User: The target is the hydrogenase maturation peptidase HycI from Methanobacterium: MILTMGNELRGDDGLGPCIAQKLSPLIGDSPSTVVIDGGAVPENFTGAIRKEKPSHILIIDAVDMGELPGHIRIIKTEEIANYNISTHAMPLSFLIKYMQSDMDVEVVILGLQPGKMEIGSKISKEVKKSIDNIINFFKSNYLVN

The starting design is a 63-residue minibinder: SEEELRDLKSQYTITEAVKIFYQKILARTKDPKARKAAEAMIARLAAQKERVAERIREAERQQ

The two are predicted to dock like this:
Amino acid sequence: MILTMGNELRGDDGLGPCIAQKLSPLIGDSPSTVVIDGGAVPENFTGAIRKEKPSHILIIDAVDMGELPGHIRIIKTEEIANYNISTHAMPLSFLIKYMQSDMDVEVVILGLQPGKMEIGSKISKEVKKSIDNIINFFKSNYLVN
Amino acid sequence: SEEELRDLKSQYTITEAVKIFYQKILARTKDPKARKAAEAMIARLAAQKERVAERIREAERQQ
Repeated sequence: MILTMGNELRGDDGLGPCIAQKLSPLIGDSPSTVVIDGGAVPENFTGAIRKEKPSHILIIDAVDMGELPGHIRIIKTEEIANYNISTHAMPLSFLIKYMQSDMDVEVVILGLQPGKMEIGSKISKEVKKSIDNIINFFKSNYLVN
Repeated sequence: SEEELRDLKSQYTITEAVKIFYQKILARTKDPKARKAAEAMIARLAAQKERVAERIREAERQQ
């Protein structure tokens, strides 16, 4: 399962939803892989996530890591509490703990450094470039036989 | 260029994240067919990561 989250109306905080919208056509009807766009309130999707019965979740989210906009980092579960979380209603660490209390699931987190997240702003050029790198990775690895 | 180097580093990190994801699948999956598929994917991603690492080293030498 690939789980994204963020707010499309808040500039670079829309990077998760943007990725989900672009990945869903590439994944298609794969029985082993599903993309869920959790949007601004990913905790409302725990029922949908539970129904899919995932063993492994790749989370892609905007995370303020104190880096330049567009920087990509693998975030370890023990490090989540040390980072400023994007504008989620629920902290990412709590969402993961909640899912793992209810499901036997492994999580890998791919954090993307946002630039501007002001209401009405667009996704920045730097973040858009990183989105393209992610999408191109999946194109190359899912469409190449 | 600095933009090209940044893109290569991003590609490296994405490849590593997905490789870790498949390593976690392999550690817990019991189905022999799924295990073989995960092993093949891990091997492919390891080779891809090394190719990107070589391009990073080359780009850094040109600075």

Where does it sit?

Model: Binder helix 1 lies across a hydrophobic patch formed by target strand residues L58, I72, I74 and V108 and helix residues I134 and F137. The target's H56, D104, E106 and K129 offer polar partners, while binder helix 2 reaches target F137 and N141. All structures and effects on binding here are computed estimates, untested by experiment.

User: Call the best design so far the template. What do I25R and Q48T do?

Model: This variant scores below the template. On binder helix 1, R25 retains isoleucine's contacts with target H56. On helix 2, the shorter T48 loses a hydrogen bond to target N141, a possible cost, though neither substitution is isolated.

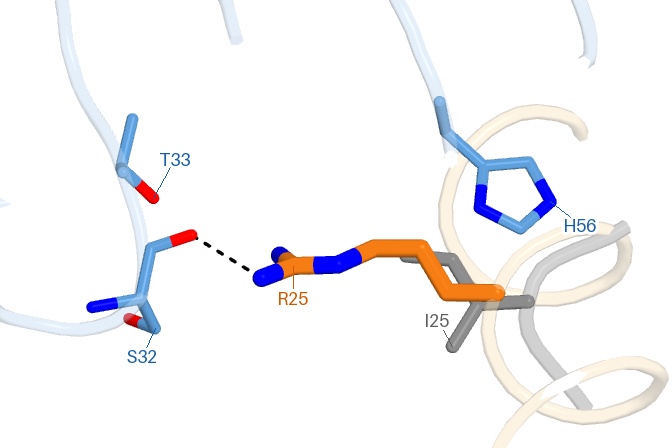
Binder I25R near target H56, with the old side chain gray, the new orange and target residues blue. Dashes in these pictures mark polar contacts in a single prediction; only those that persist from model to model count as bonds in the text.

User: What about F21Y?

Model: It is predicted to be advantageous and joins the template. The helix 1 ring still rests against target H56, I57, L58 and V108, while its new hydroxyl hydrogen-bonds to the backbone of target M1 and H56. Tyrosine probably helps by adding polar anchoring without sacrificing packing.

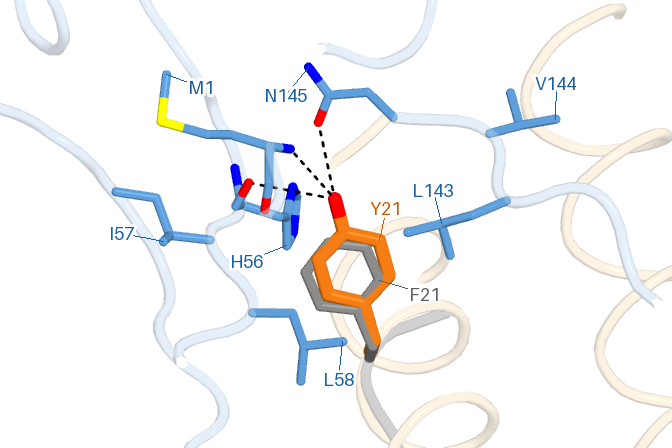
F21Y among target M1, H56, I57 and L58.

User: And R6F with R28W?

Model: The pair scores about level, so the template stays. Binder F6 reaches target G70 and K129, where arginine contributed little. Binder W28 trades salt bridges with target D104 and E106 for contact with S55 and H56. Gains and losses may cancel.

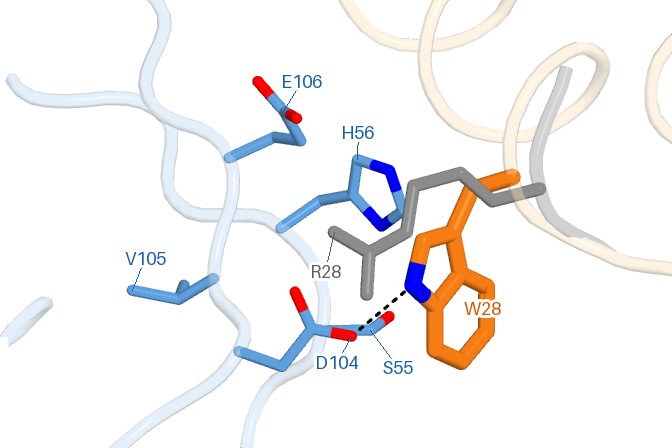
R28W beside target S55, H56, D104 and E106.

User: How does L45S fare?

Model: It scores far below the template. Leucine on binder helix 2 leans against target F137, which the small, polar serine hardly reaches. Lost hydrophobic packing, perhaps also between the binder's helices, is a likely cause.

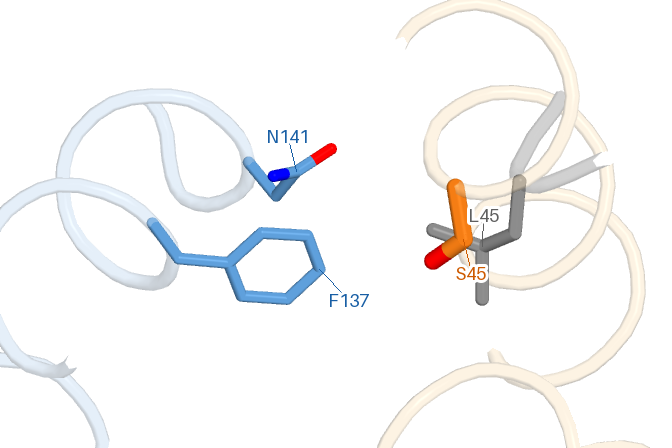
L45S near target F137 and N141.

User: What happens with D7E and S10L?

Model: They are predicted to be very damaging. Early in binder helix 1, position 7 loses its salt bridge to target K129. Binder L10 extends beyond target I72 to S130 and N133, but binder T13 and I14 each lose a contact, suggesting that the bulk disturbs the helix's fit.

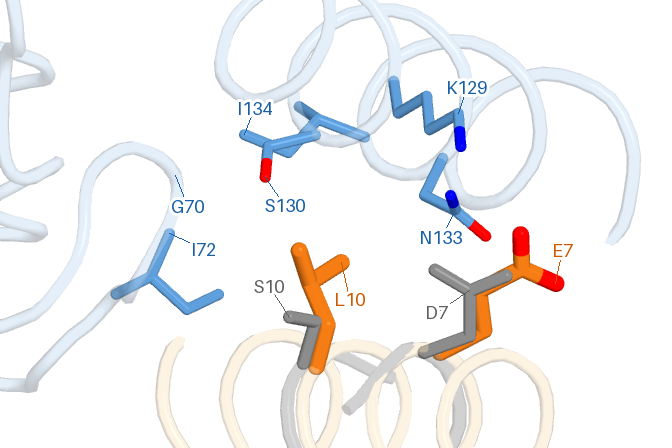
S10L and D7E with target I72, K129, S130 and N133.

User: And E16K with K24R?

Model: This variant scores far below the template. Binder position 16 still touches target I74. Binder R24 gains a hydrogen bond to the backbone of target V107 but loses lysine's salt bridge to target E106, despite keeping the positive charge.

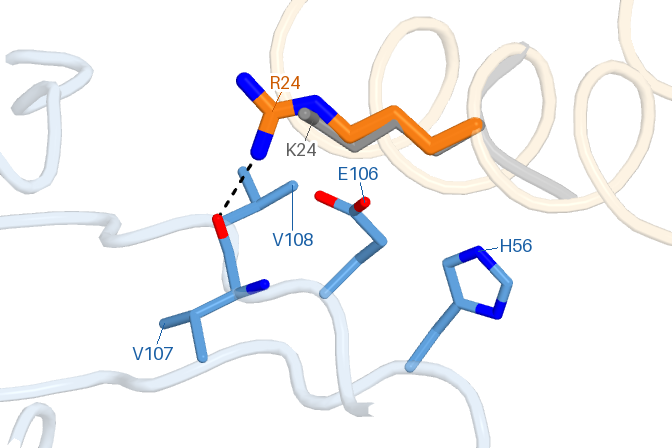
K24R near target E106, V107 and V108.

User: What about I20T and R44N?

Model: A strongly damaging effect is predicted. Binder position 20 only grazes the target either way, while the shorter N44 loses a hydrogen bond to target N141. Binder T13 also slips from target I74. Both new residues favor helices less, which could contribute.

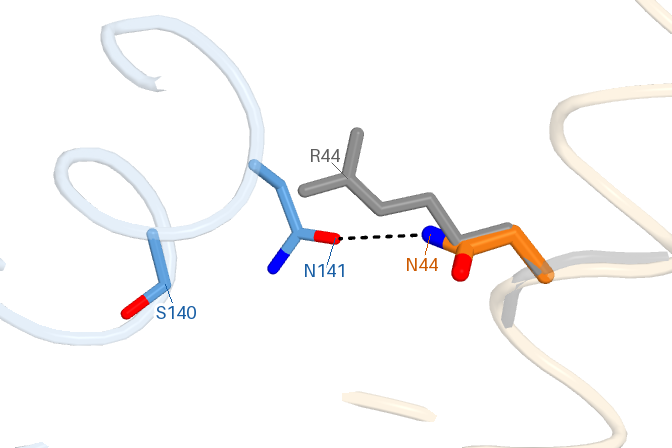
R44N beside target S140 and N141.

User: How do T13E and R44K compare?

Model: They score below the template. Binder K44 preserves the hydrogen bond to target N141. Binder E13 bonds to the backbone of target I74 but gives up threonine's packing against R73 and I74. A charged side chain may suit that largely hydrophobic strand poorly.

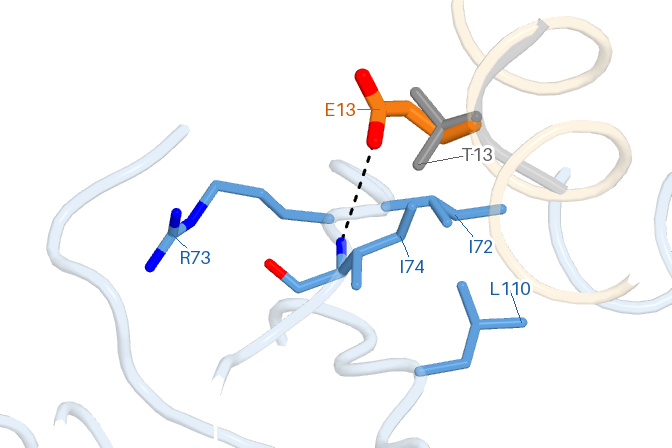
T13E against target I72, R73 and I74.

User: What does E16K do alone?

Model: It is predicted to be tolerated, with no clear gain, and is not kept. Either side chain touches target I74, so charge seems unimportant here. This points to K24R, alone or in combination, as the source of that earlier pair's damage.

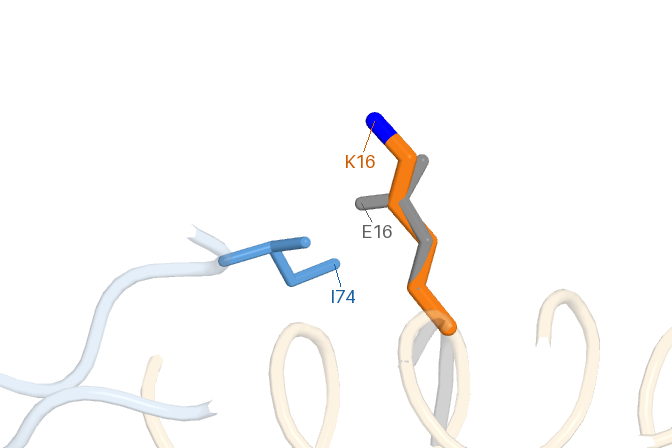
E16K next to target I74.

User: And Y21W with K24L?

Model: These score below the template. Binder W21 still fills the site around target H56 and L58, but without tyrosine's hydrogen bonds. Uncharged binder L24 cannot form the salt bridge to target E106. Hydrophobic contact apparently does not replace these polar links.

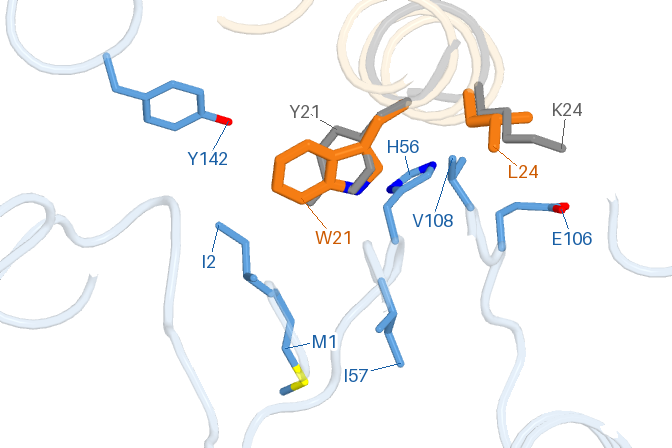
Y21W and K24L among target M1, H56, E106 and V108.

User: What about I14T and Y22N?

Model: The pair is predicted to be highly damaging. The smaller binder T14 keeps target I134 and F137 but loses I72 and N133. Binder N22 loses both packing and a hydrogen bond with target V144. Either change could be responsible.

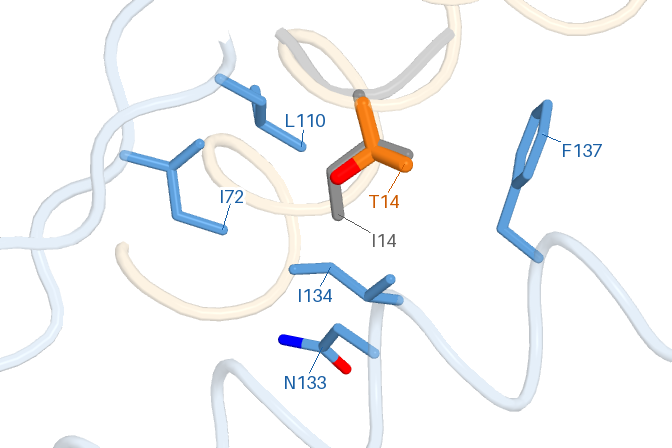
I14T among target I72, N133, I134 and F137.

User: How do Y21L and R28A fare?

Model: They score below the template. Binder L21 maintains hydrophobic contact but has no hydroxyl for the target backbone, and binder A28 gives up the salt bridges to target D104 and E106. Missing polar interactions again offer a plausible explanation.

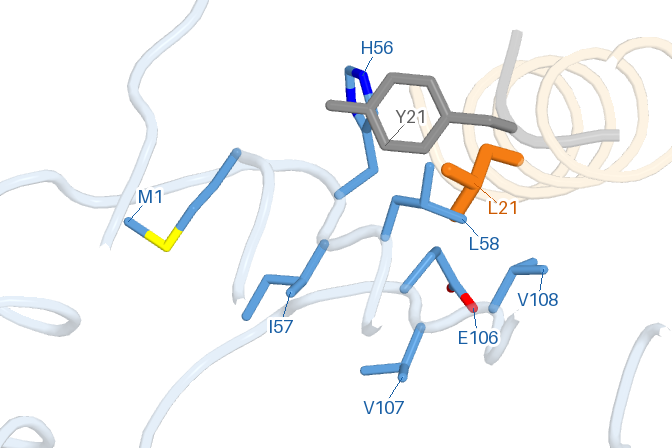
Y21L near target M1, H56, L58 and V108.

User: And T13I with V18A?

Model: This variant is predicted to be damaging. Binder I13 still meets target I72, R73 and I74, and binder A18 still meets target F137. Elsewhere, binder Q48 loses its hydrogen bond to target N141, but the local contacts do not explain the result.

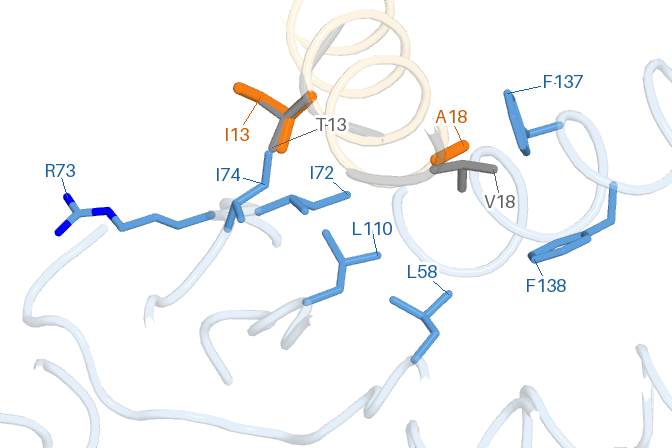
T13I and V18A with target I72, R73, I74 and F137.

User: What do D7S and Y22H do?

Model: They score above the template, and both are carried forward. Binder S7 exchanges the salt bridge with target K129 for a hydrogen bond to N133. Binder H22 loses tyrosine's contacts with target V144. The new bond may help, but the substitutions' effects cannot be separated.

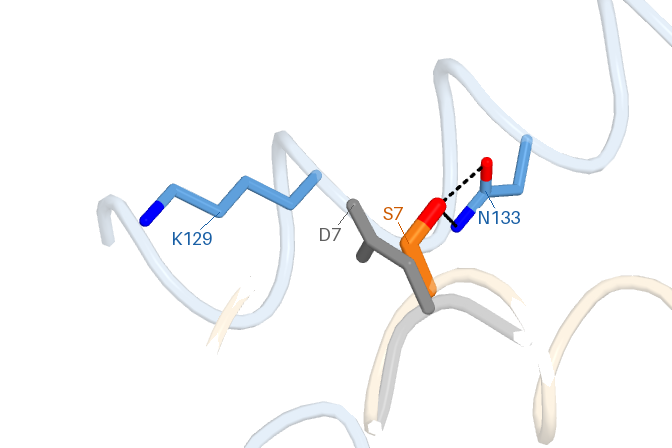
D7S near target K129 and N133.

User: What about A17V and M41Y?

Model: Together they are predicted to be advantageous, and both enter the template. Binder V17 reaches beyond target I74 to L58 and L110, plausibly filling hydrophobic space. On helix 2, where methionine made little contact, Y41 rests against target Y142 and hydrogen-bonds to its backbone. Binder V18 and Y21 also gain target L143. These additions seem to outweigh losses that include binder L45's contact with target F137.

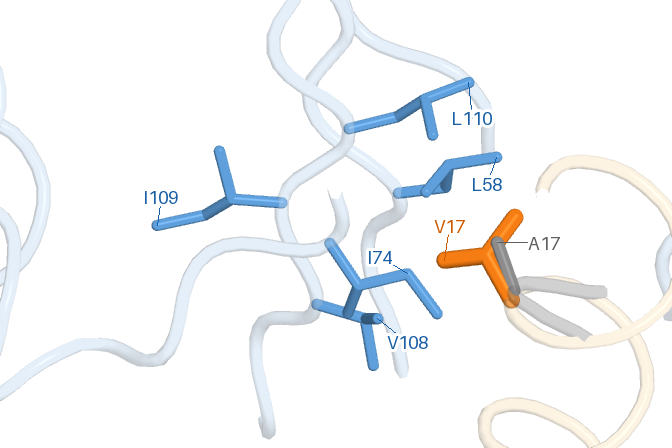
A17V among target L58, I74 and L110.

User: And E3M with T13Y?

Model: This variant scores far below the template. Binder E3 forms a salt bridge with target K129 in the template, and T13 fits against target I72, R73 and I74. Methionine removes the charge and tyrosine may crowd the strand, but the variant cannot be placed reliably, so its contacts are unknown.

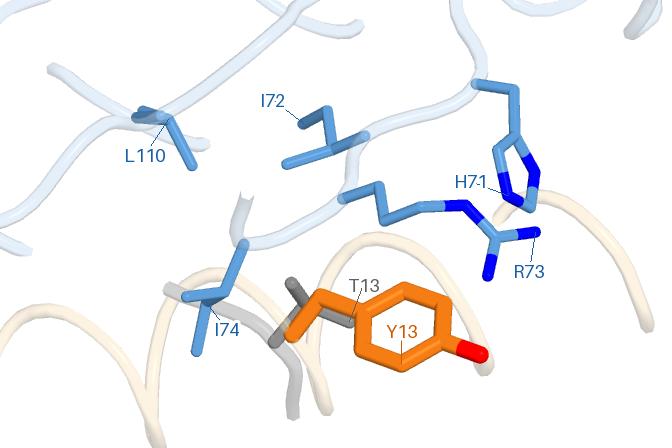
T13Y with target I72, R73 and I74.

User: How does S7N compare?

Model: It scores about the same, and serine stays. Both small polar side chains hydrogen-bond to target N133, which may explain the tie.

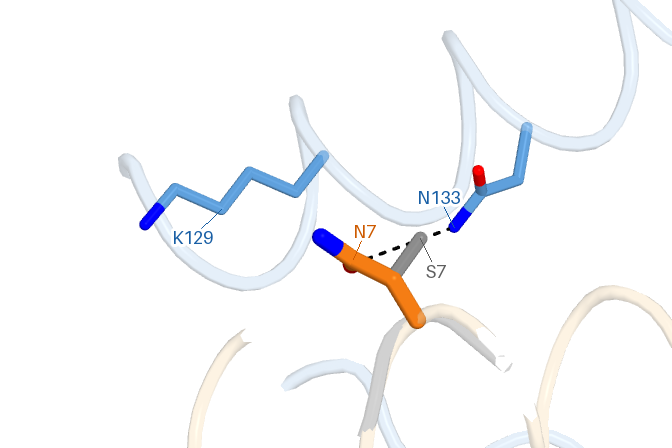
S7N beside target K129 and N133.

User: Which design is best overall?

Model: The one carrying D7S, A17V, F21Y, Y22H and M41Y scores far above the start, with a confidently predicted interface. Its sequence is: SEEELRSLKSQYTITEVVKIYHQKILARTKDPKARKAAEAYIARLAAQKERVAERIREAERQQ

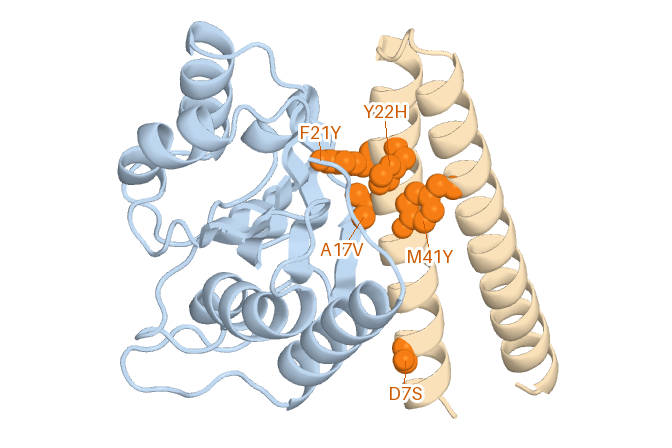
The final complex, with the target pale blue, the binder pale orange and side chains that differ from the start as orange spheres.

User: What does this target want from a binder?

Model: The predictions favor a hydrophobic helix face, with binder I14, V17 and V18 covering the target patch around L58, I72, I74 and F137. The clearest single gain is binder Y21, whose ring packs while its hydroxyl bonds to the target backbone.

Around that center, they favor a small, neutral polar residue at binder position 7 for target N133, and lysine at 24 for target E106. On helix 2, the best design uses Y41 for target Y142, R44 for target S140 and N141, and a hydrophobic L45. Several of these preferences rest on paired substitutions, while position 16 accepts either charge.

The predictions argue against serine at binder position 45 and, less directly, arginine at 24, larger residues at 10 and 13, threonine at 14, and removing the hydroxyl at 21.